Side-chain changes in a minibinder against a DUF3892 domain

The binder covers a patch of a DUF3892 domain-containing protein from Alphaproteobacteria, formed by strands, adjoining loops and a short histidine-bearing helix. The 91-residue minibinder meets it with its second and third helices and the following loop. All structures and binding outcomes here come from computation, not experiment.

Target sequence: MADYQVDCVNKPDRSSPHEHITHVGGPNPNGSGRWKDTGPNVVKFIDDKTHRFYTNEGGRVAWVGVRVSAAGKKFLQTHADGVWSNNLLALNECG

Starting binder: NNHHLSSSDRRRLEGLKRAARAYLRDFIEHVAKNDLQRYEAREYIRVLAGAKTLEEARKTLNNLIRESKYILSPEQHKKQVAAVEEIMAKQ

This is the structural model for those sequences.
């Protein structure tokens, strides 16, 4: 089981909230190439405990977890030391 | 067909929505510590406004107290659970 860094997201526009993230992506853990996947697929990987995902902001790691919106939809958000944050919203668009 | 609200249930639904909305507006203005807490509370106000049954409204409020444990301090969360449970019990 590998840990995957997330360094980019896709969302409809800059002000989109977490629940509107459509894709996430980042470098492959082997150091060669990049990966990109849908939010729902990453939710499934996290829920099934098959992979862990994280952001790295200046050496600070925050883990990607699964939240449930007011409307009942699963979405991704980062957390570190019990504090949930907006790290994903600050990432660049995936290509 | 089978999902008509009685006038009693409609009054209870509207009372529940009104009390929950008032609590969430007060939370946004006086209690919330950051924009994430304010954003999520506004989303619950929006979704509650669209609830058509007591069951839907109660489900949304239960989701609120379950999910807010991730963004509130333990002390804030304990107070929110107590307030929301009282709101639901009164209606």

Each round alters the parent, the best design so far. Changed residues are always the binder's, and their contact partners are the target's.

Round 1 makes Val47→Ile/Tyr70→Gly. Val47, on helix 2, rests against Ala70 and Ala71, while the binder's loop residue Tyr70 lies on Arg67 and Trp84. Predicted binding shows a large loss relative to the parent. The variant cannot be placed reliably on the target. Isoleucine may crowd the alanines, or glycine may strip away packing and loosen the loop.

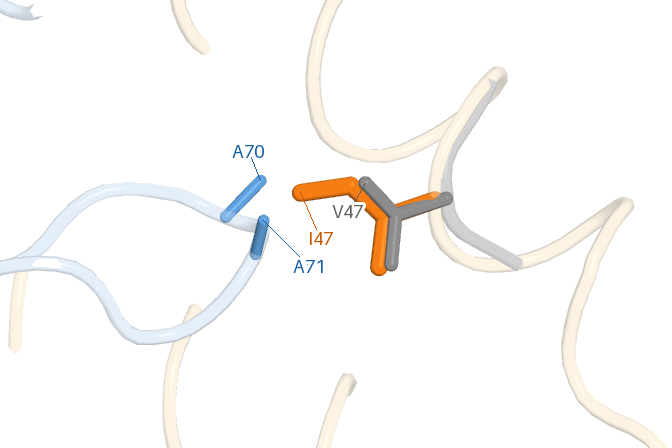
Val47→Ile near Ala70 and Ala71, overlaid on the parent's pose, with the old side chain gray, the new one orange and target residues blue. These views use one predicted model apiece and draw its polar contacts as dashes; some don't hold up in repeat predictions, and the text doesn't count them.

Round 2 tries Tyr39→Asp on helix 2, where the tyrosine covers Pro17 and Glu19 and hydrogen-bonds to the latter. With this change, modelled binding declines sharply. No dependable complex emerges, plausibly because aspartate gives up the ring and brings negative charge toward Glu19.

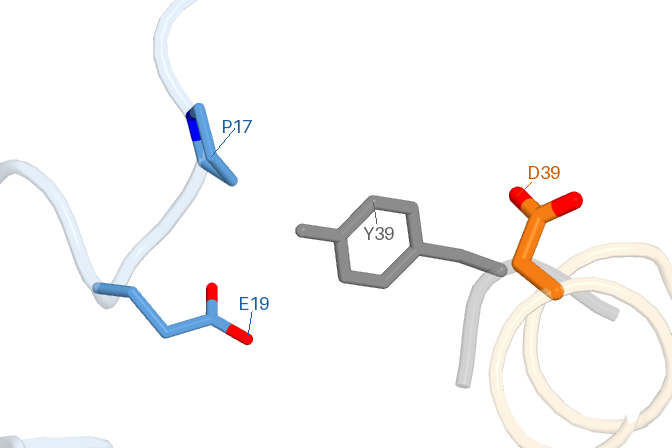
Tyr39→Asp beside the target's Pro17 and Glu19.

Round 3 combines Leu36→Gln/Glu67→Trp. Leu36, on helix 2, only grazes Gln77, Trp84 and Asn86. Glu67, on helix 3, forms a salt bridge with the target's Arg67, lies against Val68 and hydrogen-bonds to its backbone. The binder's predicted hold is much weaker, and its placement becomes uncertain. Tryptophan cannot keep the salt bridge, a likely cost, although the round does not separate the two changes.

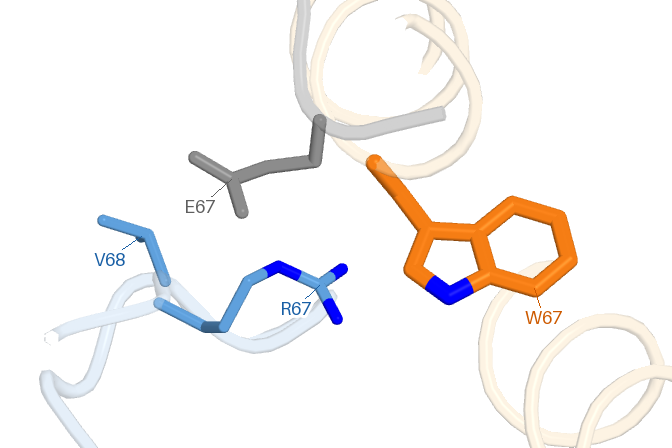
Glu67→Trp near Arg67 and Val68, overlaid on the parent's pose.

Round 4 makes Tyr44→Phe/Val47→Ala. Both helix 2 residues touch Ala70, and Val47 also reaches Ala71. The computed verdict is strongly unfavorable, with no trustworthy binding arrangement. Each change trims a side chain, which may leave the small alanines poorly covered.

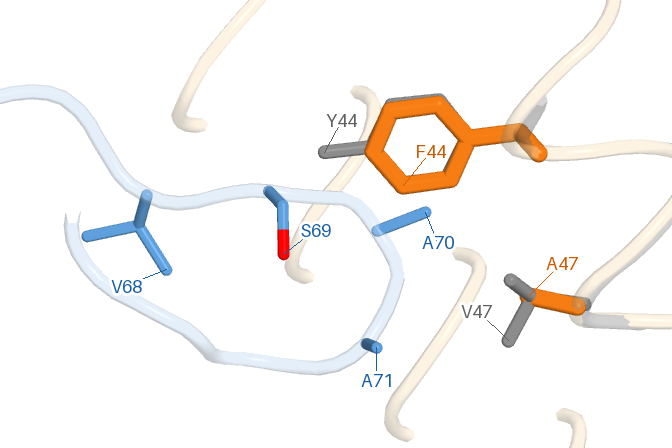
Tyr44→Phe/Val47→Ala beside target residues Val68 to Ala71.

Round 5 introduces Glu40→Asp/Glu43→Met on helix 2. Glu40 forms another salt bridge with Arg67, while Glu43 sits near the like-charged Glu19. The complex is predicted to form far less readily, and its geometry is unresolved. Methionine should relieve repulsion, so the shorter reach of aspartate is a suspect, though an unproven one.

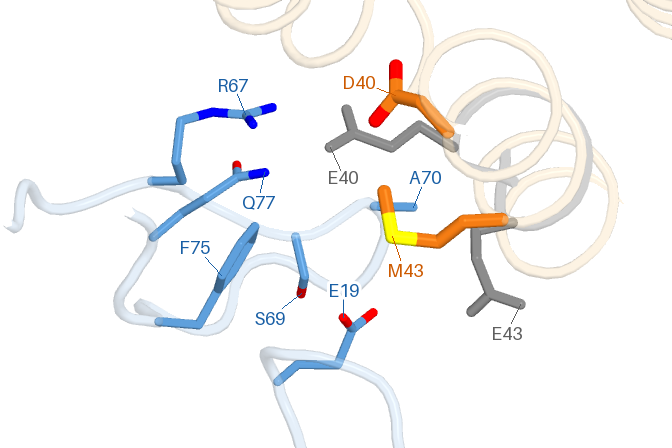
Glu40→Asp/Glu43→Met near Glu19, Arg67 and Gln77, overlaid on the parent's pose.

Round 6 uses Glu40→Ile/Tyr44→Arg, replacing a charged partner of Arg67 and the ring on Ala70. In short, much worse binding is expected. The model finds no convincing fit. Removing an acid and adding a base probably suits the neighborhood of Arg67 poorly.

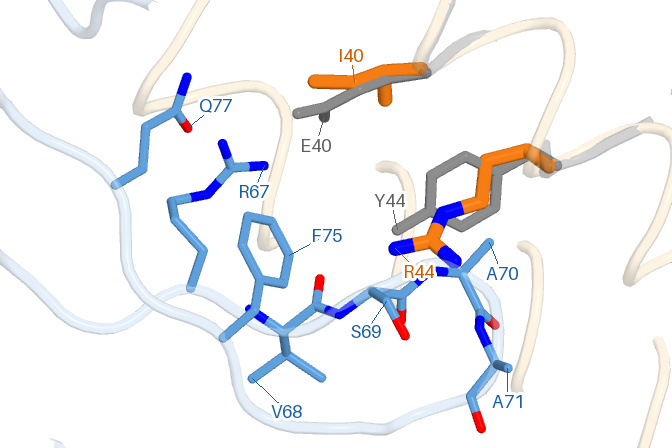
Glu40→Ile/Tyr44→Arg near Arg67 and Ala70, overlaid on the parent's pose.

Round 7 examines Tyr39→Thr, replacing the ring over Pro17 and Glu19. The result is a loss in predicted binding. The binder still docks, but Thr39 keeps no lasting contact with the target. A short side chain apparently cannot span this gap, even when uncharged.

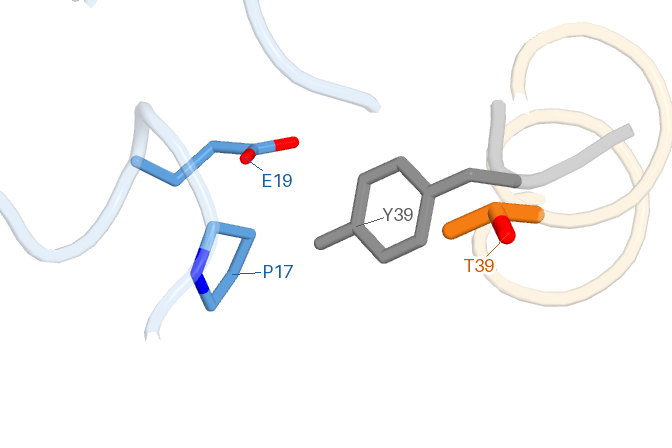
Tyr39→Thr beside Pro17 and Glu19.

Round 8 makes Tyr44→His, at the residue lying against Ala70. Computed binding declines steeply, leaving the binder's position in doubt. The smaller, more polar ring is probably a poor cover for alanine's methyl group.

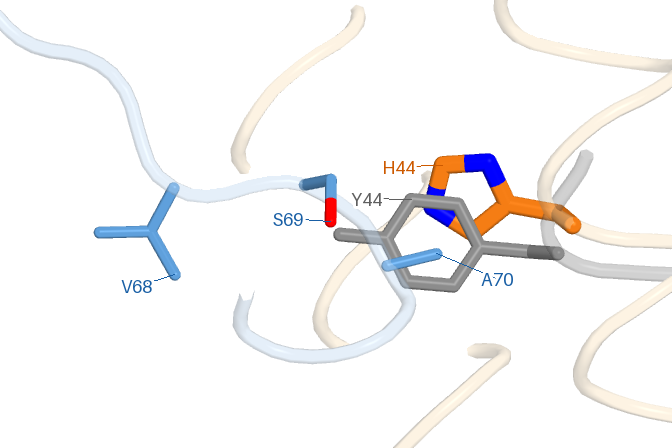
Tyr44→His beside Val68, Ser69 and Ala70.

Round 9 pairs Tyr39→Glu/Glu67→Gln, altering the contact with Pro17 and Glu19 and the one with Arg67 and Val68. The modelled hold on the target is far weaker. No reliable complex results. Both changes look electrostatically costly, since one puts an acid near Glu19 and the other neutralizes a partner of Arg67.

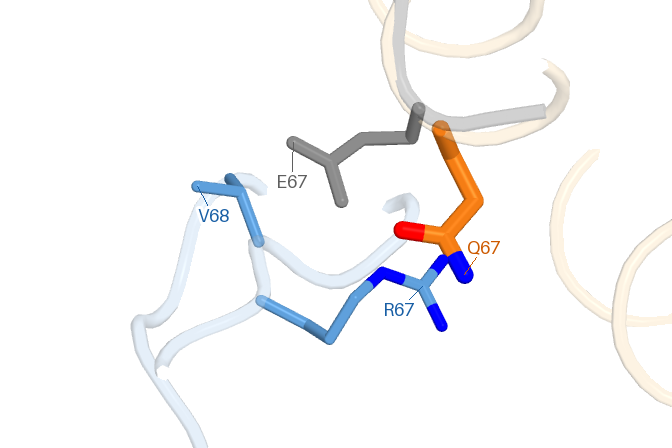
Glu67→Gln near Arg67 and Val68, overlaid on the parent's pose.

Round 10 takes Leu36→Gln alone, where leucine brushes Gln77, Trp84 and Asn86. The predicted verdict is favorable, and this variant becomes the parent. Gln36 lies against His18 and hydrogen-bonds to its side chain, its backbone and Glu19, so an amide seems well suited to this polar spot. Tyr39 shifts its hydrogen bond from Glu19 to His20, Glu40 replaces Glu43 as the acid near Glu19, and Tyr70 leaves Arg67. The loss in round 3 now points to Trp67.

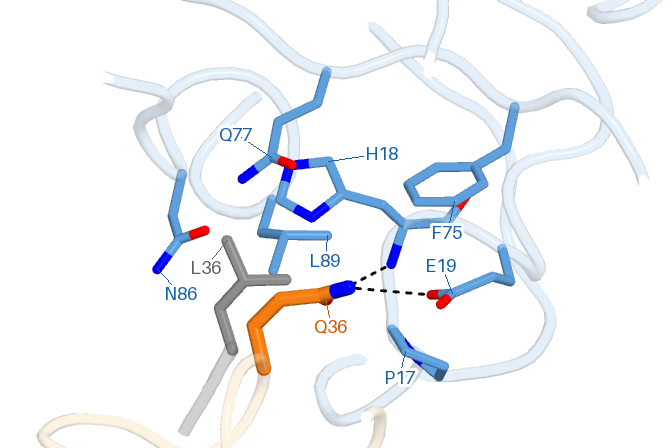
Leu36→Gln near Pro17, His18 and Glu19, with the old binder overlaid on the new pose.

Round 11 makes Tyr44→His/Glu67→Asn, replacing the ring on Ala70 and the acid that engages Arg67 and Val68. The modelled complex forms much less readily and has no settled geometry. His44 was already costly in round 8, so the contribution of the shorter, neutral Asn67 is unclear.

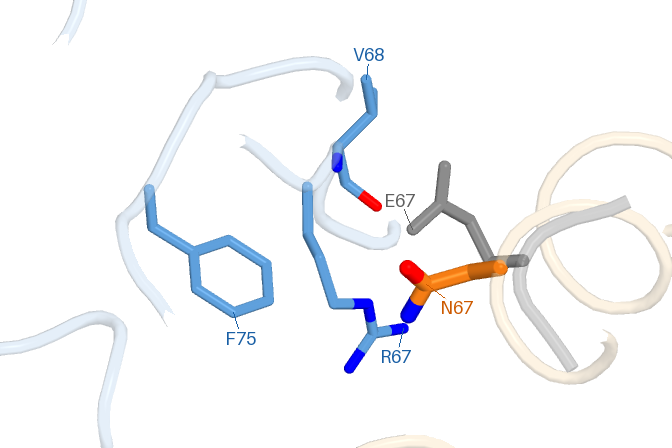
Glu67→Asn near Arg67, Val68 and Phe75, overlaid on the parent's pose.

Round 12 tries Tyr70→Phe. In this parent, the tyrosine touches Gly82 and makes a backbone-to-backbone hydrogen bond with Trp84. In brief, binding is expected to stay about the same, and the parent is kept. Phe70 retains the backbone bond but loses Gly82, suggesting that the hydroxyl and that contact add little.

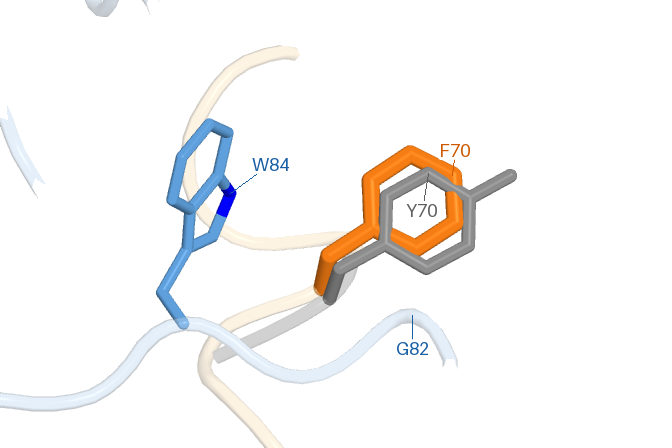
Tyr70→Phe beside Gly82 and Trp84.

Round 13 examines Gln36→Met, replacing the amide bonded to His18 and Glu19. Predicted binding is on a par with the parent, which stays. Met36 rests on Ser85 instead, Tyr39 bonds to Glu19 rather than His20, Tyr70 regains Arg67, and Glu43 replaces Glu40 near Glu19. The glutamine's hydrogen bonds thus appear dispensable, perhaps because a flexible side chain can find other contacts.

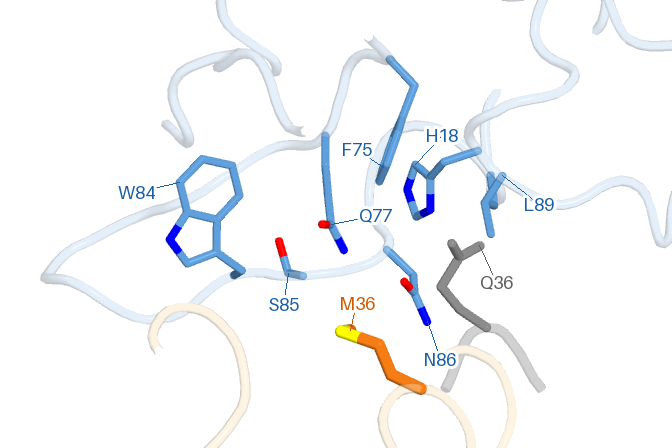
Gln36→Met near His18, Ser85 and Asn86.

Round 14 introduces Glu40→Gln, at an acid that pairs with Arg67 but also lies near Glu19. Modelled binding declines greatly, and the binder can no longer be placed with confidence. Glutamine is nearly the same size, so the salt bridge probably outweighs any repulsion from Glu19.

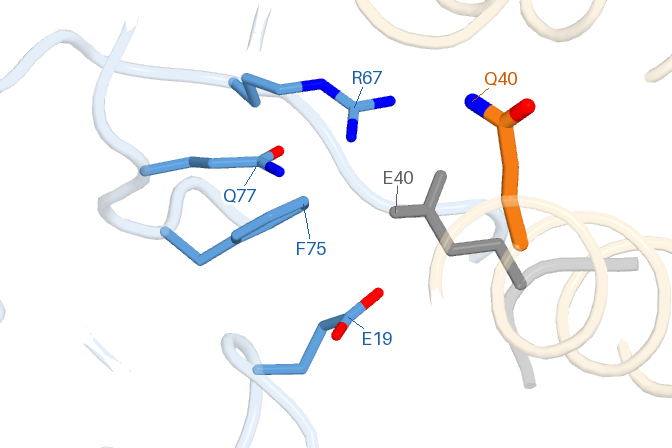
Glu40→Gln near Glu19 and Arg67, overlaid on the parent's pose.

Round 15 makes Gln36→Asn/Tyr39→Phe. Gln36 bonds to His18 and Glu19, while Tyr39 covers Pro17 and Glu19 and bonds to His20. The computed hold is essentially unchanged, so the parent stands. Asn36 only skims Pro17, His18 and Asn86, Phe39 lies against Pro17, Glu19 and His20, and Glu43 comes near Glu19. The ring at 39 seems to matter more than its hydroxyl. The contacts do not explain why the loosely engaged Asn36 is tolerated.

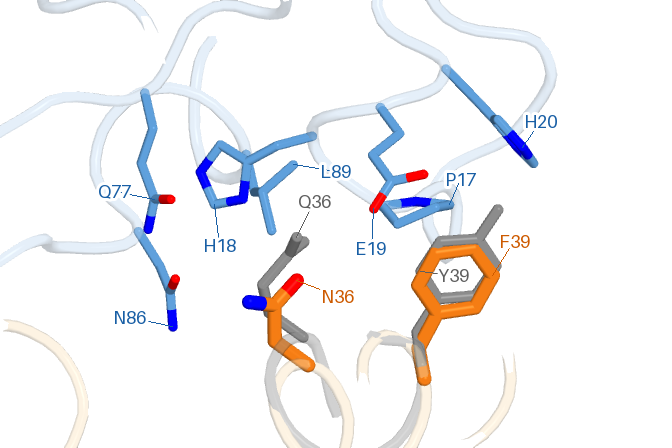
Gln36→Asn/Tyr39→Phe beside target residues Pro17 to His20.

Round 16 combines Asn63→Leu/Tyr70→Arg. Asn63, on helix 3, hydrogen-bonds to the backbone of Ser69, and Tyr70 contacts Gly82 and Trp84. The predicted verdict is favorable, and both changes pass into a new parent. Leu63 nestles against Val68 and Ala70. Arg70 hydrogen-bonds to His79 and the Gly82 backbone, lies along Gly82 and Trp84, and keeps the backbone bond to Trp84. Gln36 loses its bond to Glu19, and Glu43 sits near that acid. Added nonpolar contact and arginine's long polar reach could each help, but neither is tested alone.

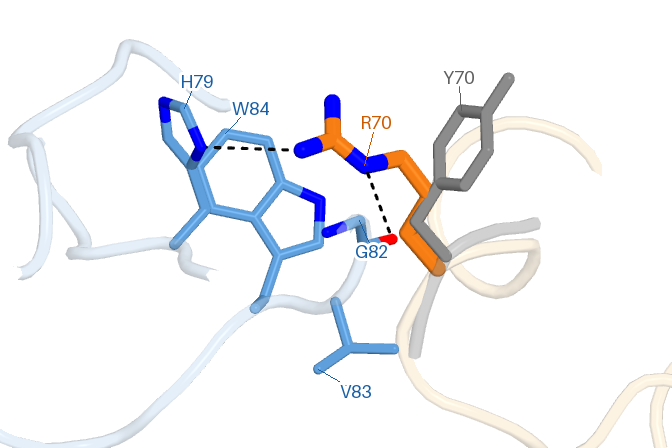
Tyr70→Arg beside His79, Gly82, Val83 and Trp84.

Round 17 makes Tyr39→Arg/Arg66→Lys. Tyr39 engages Pro17, Glu19 and His20, while Arg66, on helix 3, lightly touches Val68. The complex is predicted to form far less readily. Arg39 contacts only Pro17, making no salt bridge with Glu19, and Lys66 has no persistent partner. Glu67 adds contact with the target's Arg67, but Gln36 loses its packing and backbone bond with His18, and Arg70 its bond to Gly82. Loss of the ring is the likelier cause, given round 7, though Lys66 may contribute.

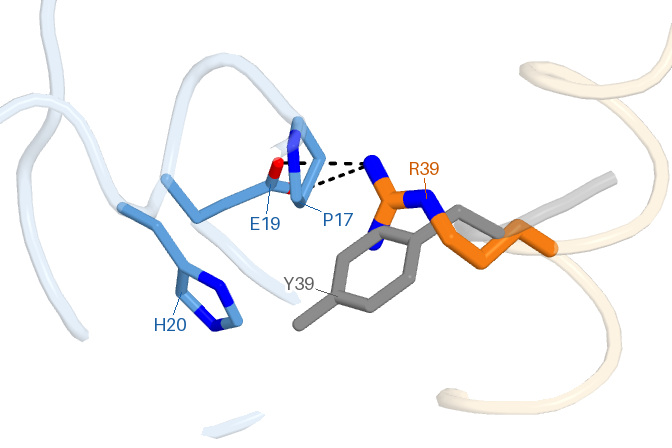
Tyr39→Arg beside Pro17, Glu19 and His20.

The best design is the round 16 variant, carrying Leu36→Gln/Asn63→Leu/Tyr70→Arg. It has a confidently modelled interface and is predicted to bind far better than the starting binder.

Final binder: NNHHLSSSDRRRLEGLKRAARAYLRDFIEHVAKNDQQRYEAREYIRVLAGAKTLEEARKTLNLLIRESKRILSPEQHKKQVAAVEEIMAKQ

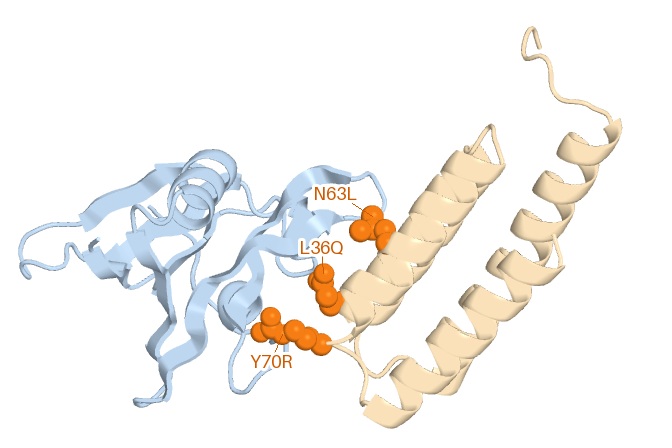
The final complex, with the target pale blue, the binder pale orange and side chains that differ from the start as orange spheres.

For this target, the predictions favor glutamates at binder positions 40 and 67, both paired with the target's Arg67, and an aromatic ring at 39 over Pro17 and Glu19. Tyr44 and Val47 are best retained over the Ala70–Ala71 loop, although Val47 is only changed in combination. Position 36 does well with glutamine against His18, and about as well with methionine. Leu63 on Val68 and Ala70 is favored together with Arg70, which reaches His79, Gly82 and Trp84, where the binder's Ile71 also rests. The predictions argue against short or charged residues at 39, histidine at 44, and removing either acid that faces Arg67.